User: The target is the bacterial ribonuclease VapC: MVRALFDTNILIDYLSGILQAKKELAHYEYRAISTITWMEVMVGAQPDDEAAIRGWLASFDVLELDSQIADRAVAIRRTKKLRLPDAIVRATAQVHSLLLVSRNTKDFSADEPGIRVPYKV
The starting nanobody, numbered sequentially like the target, is: EVQLVESGGGLVQPGGSLRLSCAASGFSSRHDSLAWFRQAPGKEREFVAESFIDGQTFYGASVVGRFTMSRDDSKNTVYLQMNSLRAEDTAVYYCAAWPPPGTARFYAYWGQGTLVTVSS

Advisor: All structures and outcomes here are computed rather than measured, with each mutation's effect inferred from how a structure prediction model scores the interface.

User: The first candidate is Phe106Met, in the binder's CDR3. Phe106 rests against target Tyr14, Leu15, Ala52, Ile53 and Trp56. What happens?

Advisor: It ranks far worse, and the model cannot place the binder reliably. Flexible methionine probably fills this hydrophobic patch less well than a flat ring.

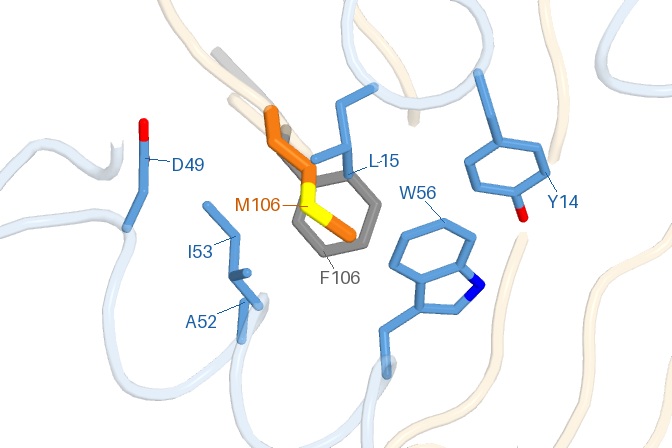
Phe106Met near target Tyr14, Leu15 and Trp56, with the old side chain gray, the new one orange and target residues blue. Each close-up shows one of several predicted models, with close polar atoms joined by dashes; only those that persist from model to model count as bonds in the text.

User: What about Phe58Trp + Arg105Asn? In CDR2, Phe58 lies against target Arg31, while CDR3's Arg105 forms a salt bridge with target Asp49.

Advisor: The predicted loss is large, with no dependable binding mode. Added bulk or lost charge could be responsible; the pair cannot separate them.

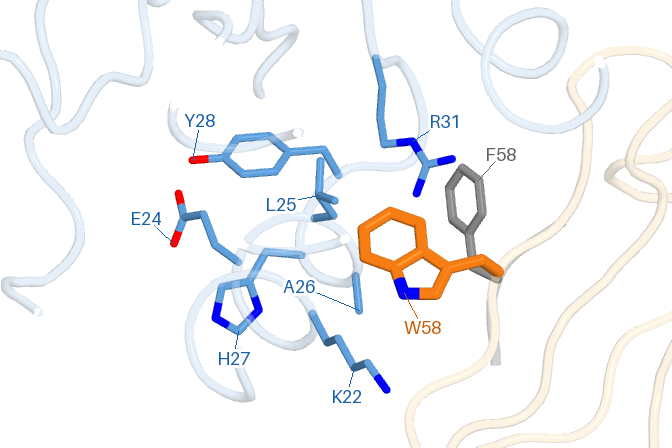
Phe58Trp, overlaid on the earlier pose, near target Leu25, Ala26 and Arg31.

User: And Phe106Tyr, at the ring that meets the target's hydrophobic patch?

Advisor: It is far inferior by the score, and its placement is uncertain. The patch may have neither room nor a partner for the hydroxyl.

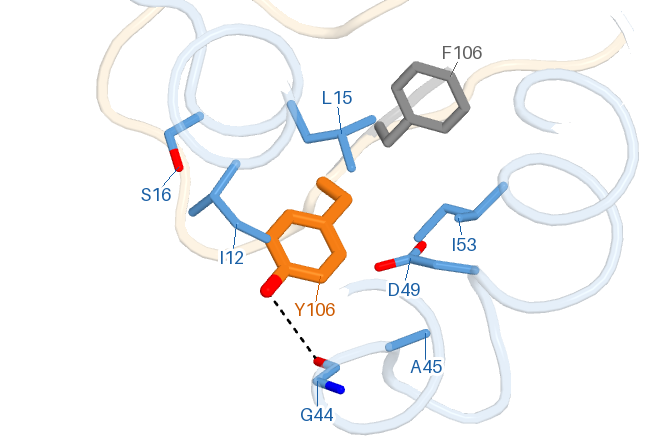
Phe106Tyr near target Leu15, Asp49 and Ile53.

User: How does Trp98Arg fare? This CDR3 tryptophan contacts target Tyr14, Leu15, Gly17 and Lys22.

Advisor: It is predicted to stabilize the complex greatly and becomes the template, the design that further mutations build on. Arg98 hydrogen-bonds to the backbone of target Tyr14 and Leu15, near a helix end where carbonyls tend to be exposed. That likely outweighs its proximity to the target's positive Lys22. Binder Ala104 and Phe106 also gain backbone hydrogen bonds to target Gln46 and Asp49, respectively.

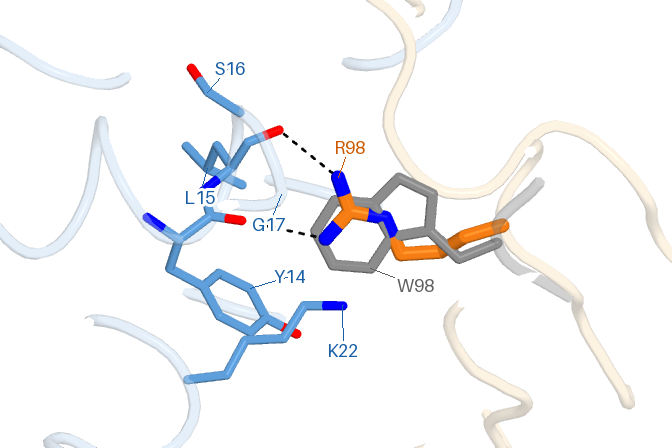
Trp98Arg near target Tyr14, Leu15 and Lys22.

User: Asp54 in CDR2 only grazes target Lys23. What does Asp54Glu do?

Advisor: It gives a predicted gain and joins the template. Glu54 forms a salt bridge with that lysine, presumably because the extra methylene brings its charge within reach.

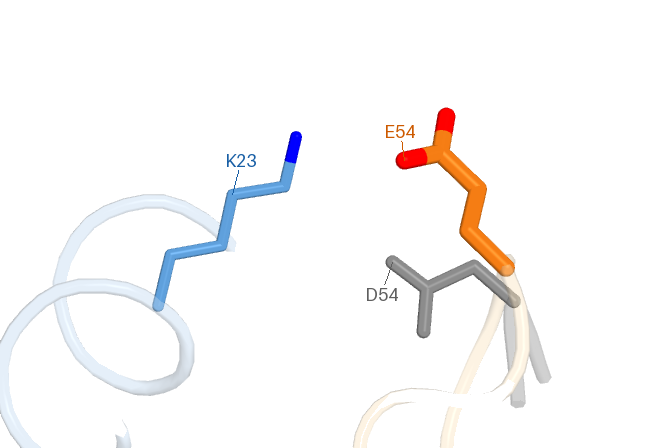
Asp54Glu beside target Lys23.

User: Next is Phe52Glu + Arg105Tyr. CDR2's Phe52 leans on target Lys22, and Arg105 pairs with target Asp49.

Advisor: This candidate ranks far worse and yields no trustworthy arrangement. It gives up both a packing ring and a salt bridge, and either might matter.

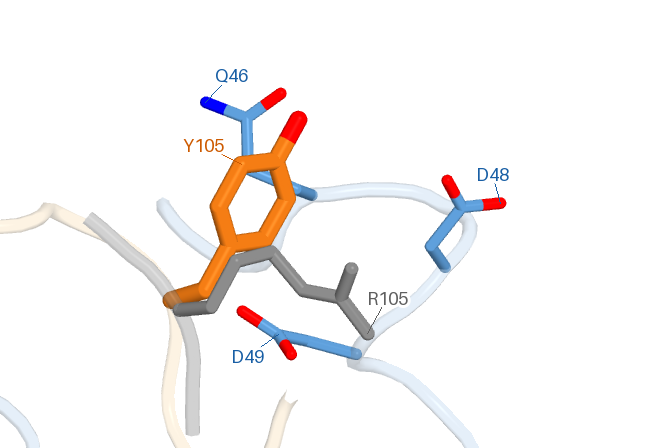
Arg105Tyr near target Gln46, Asp48 and Asp49.

User: What about Phe58Leu + Pro99Leu? Phe58 now touches target Arg31 and Trp56, while Pro99 in CDR3 has no consistent target contact.

Advisor: The pair is inferior by the score, so the template stands. Leu58 meets target Tyr14, Leu25 and Arg31, and Leu99 makes no lasting contact. Hydrogen bonds from binder Ser33 to target Lys22 and binder Ala104 to target Gln46 disappear. Losing proline may loosen the loop, though neither mutation is isolated.

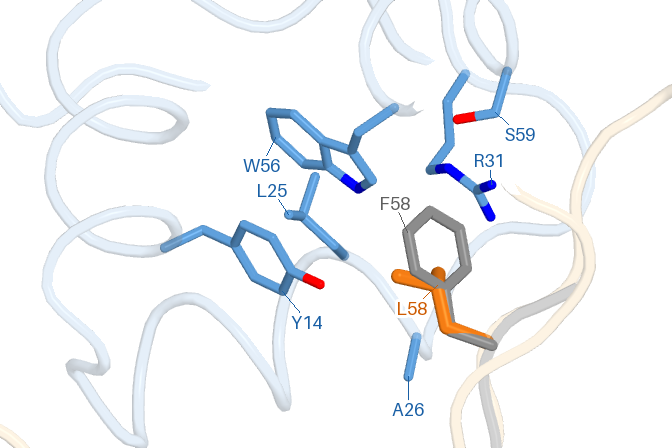
Phe58Leu near target Tyr14, Leu25, Arg31 and Trp56.

User: And Phe106Leu? In this template, Phe106 covers the hydrophobic patch and also touches target Asp49.

Advisor: It is predicted to destabilize the complex severely. Leu106 keeps target Leu15, Asp49 and Ile53 but loses Tyr14, Ala52 and Trp56. Hydrophobicity alone seems insufficient without the ring's breadth.

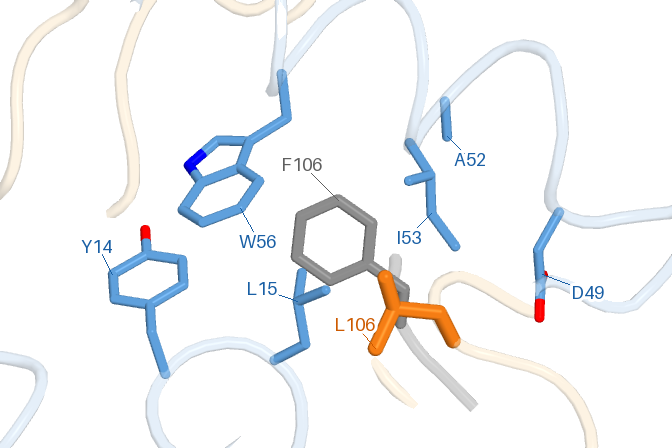
Phe106Leu among target Tyr14, Leu15, Ala52, Ile53 and Trp56.

User: What happens when Arg105Pro replaces the binder's salt-bridge partner for target Asp49?

Advisor: The result is a predicted loss. Pro105 sits against target Asp48 and Asp49 but offers them no positive charge. Every Arg105 replacement so far fits a preference for that charge, although proline also constrains the backbone.

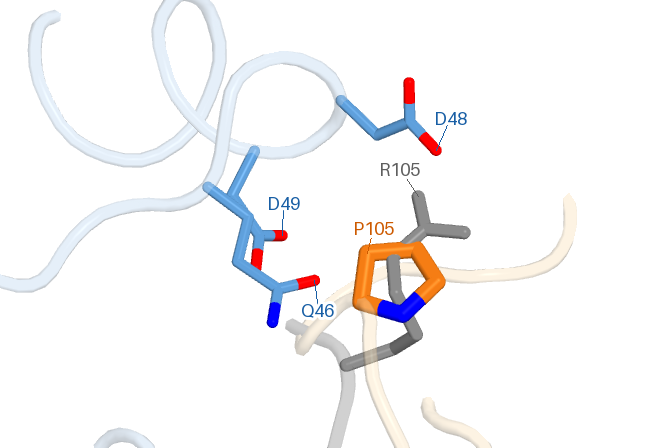
Arg105Pro beside target Asp48 and Asp49.

User: How about Ala104Gly? Ala104 hydrogen-bonds through its backbone to target Gln46.

Advisor: The ranking is essentially unchanged, and the template keeps alanine. Glycine makes the same bond, so the methyl group appears dispensable. A salt bridge also appears between binder Glu44 and target Arg54, without evident benefit.

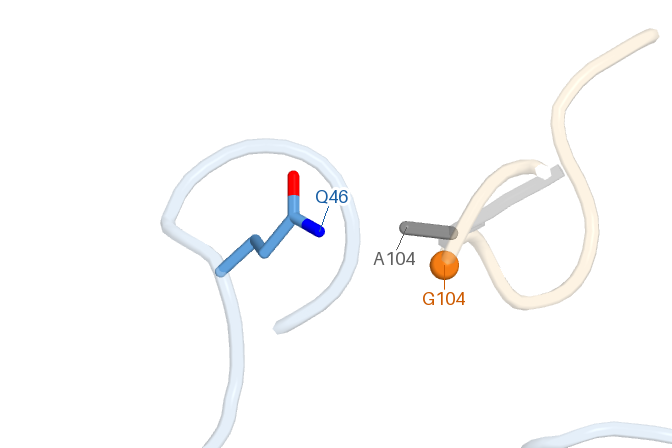
Ala104Gly beside target Gln46.

User: Ser33 in CDR1 hydrogen-bonds to target Lys22. What does Ser33Asp do?

Advisor: It scores about level with the template and is not carried forward. Asp33 forms a salt bridge with the lysine, while binder Tyr59 loses a backbone hydrogen bond to target Arg31. The changes may cancel, or one polar partner may serve as well as another.

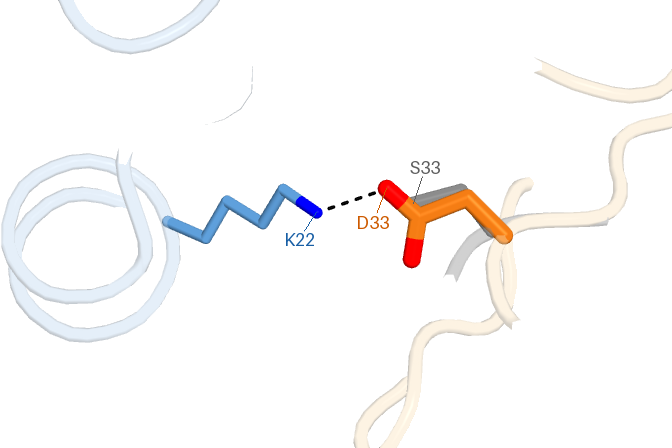
Ser33Asp beside target Lys22.

User: And Asp32Tyr? This CDR1 aspartate just brushes target Lys22.

Advisor: It ranks far worse. Tyr32 finds no steady partner on the target, and the contacts do not explain so large a drop.

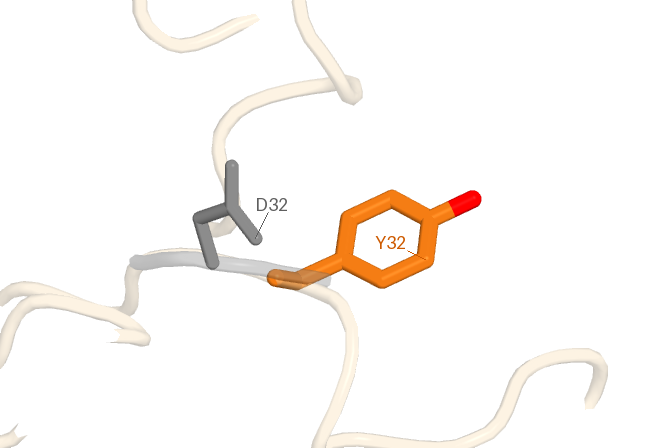
Asp32Tyr, with the old binder overlaid on the new pose and no target residue close enough to draw.

User: What about Phe58Leu + Ala104Gly? Phe58 rests on target Arg31 and Trp56, and Ala104 bonds to target Gln46.

Advisor: This pair is superior by the score and becomes the template. Leu58 nestles against target Tyr14, Leu25 and Ala26, Gly104 keeps the backbone bond, and binder Glu50 gains a salt bridge with target Lys22. Since Ala104Gly alone is neutral, leucine's fit to this nonpolar surface probably helps, though it may need the glycine. That also casts suspicion on Pro99Leu in the earlier pair.

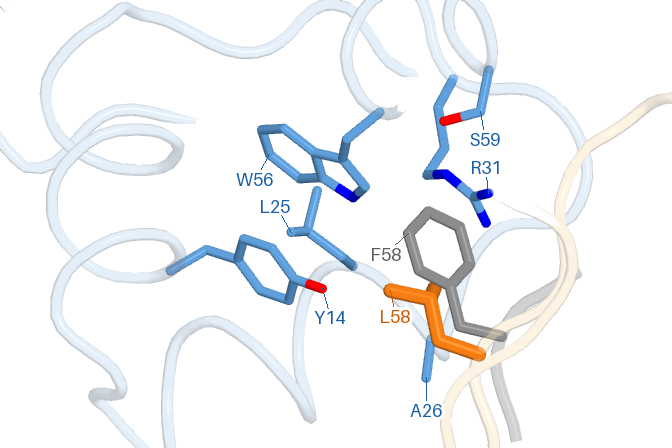
Phe58Leu near target Tyr14, Leu25 and Ala26.

User: How does Phe106His fare? Phe106 still spans the target's patch, from Tyr14 and Leu15 to Ile53 and Trp56.

Advisor: A large predicted loss follows, with no reliable docking. Histidine is aromatic but smaller and more polar, which likely suits this greasy surface poorly.

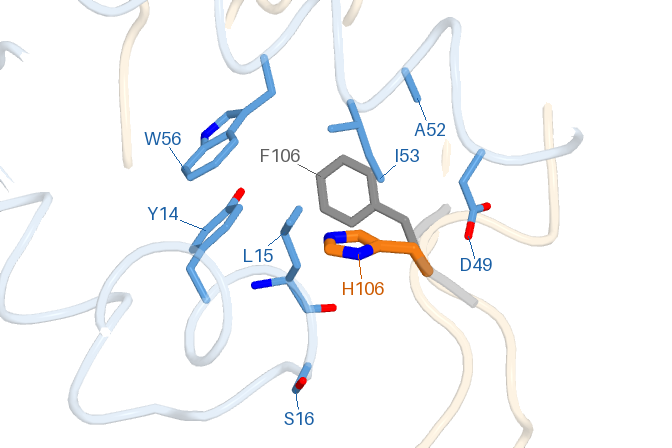
Phe106His, overlaid on the earlier pose, near target Tyr14, Leu15, Ile53 and Trp56.

User: And Ser33Phe, at the serine that hydrogen-bonds to target Lys22?

Advisor: It is predicted to destabilize the complex, so serine stays. Phe33 lies against target Gly17 and Lys22 without that hydrogen bond, and binder Gln56 loses contact with target Lys23. With aspartate tolerated, the position seems to prefer a small polar group.

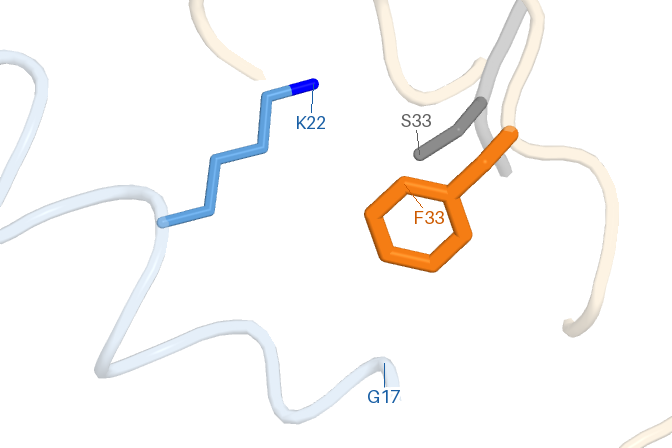
Ser33Phe near target Gly17 and Lys22.

User: Which design is best overall?

Advisor: The one carrying Asp54Glu + Phe58Leu + Trp98Arg + Ala104Gly ranks far better than the start and has a confidently predicted interface: EVQLVESGGGLVQPGGSLRLSCAASGFSSRHDSLAWFRQAPGKEREFVAESFIEGQTLYGASVVGRFTMSRDDSKNTVYLQMNSLRAEDTAVYYCAARPPPGTGRFYAYWGQGTLVTVSS

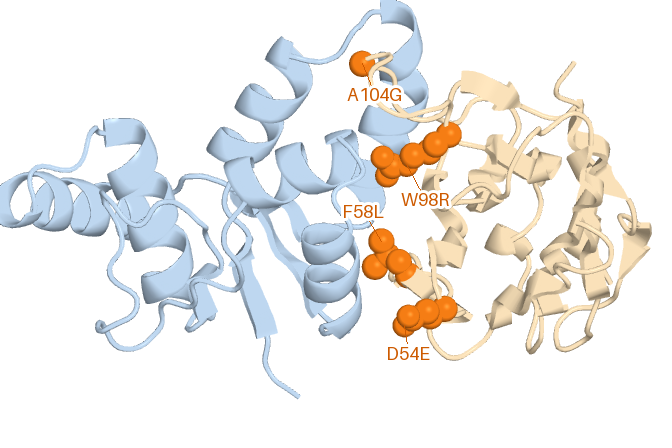
The final complex, target pale blue and binder pale orange, with side chains that differ from the start as orange spheres.

User: What does this target want from a binder?

Advisor: The predictions favor phenylalanine at binder position 106, covering target Tyr14, Leu15, Ala52, Ile53 and Trp56. They also favor Arg98 bonding to the backbone of target Tyr14 and Leu15, Arg105 pairing with target Asp49, and Leu58, alongside Gly104, against target Tyr14, Leu25 and Ala26.

Target Lys22 suits polar or acidic partners such as binder Ser33 and Glu50. Glutamate is preferred to aspartate at binder position 54, although its salt bridge with target Lys23 is not evident in the final model. Binder framework residues Phe37, Phe47 and Trp110 add packing around target Ala52 and Trp56, but their importance is untested.

The predictions argue against replacing binder Phe106, even conservatively, against removing the charge at 105, and against bulky aromatics at 32 or 33. More tentatively, they favor leaving binder Phe52 and Pro99 alone.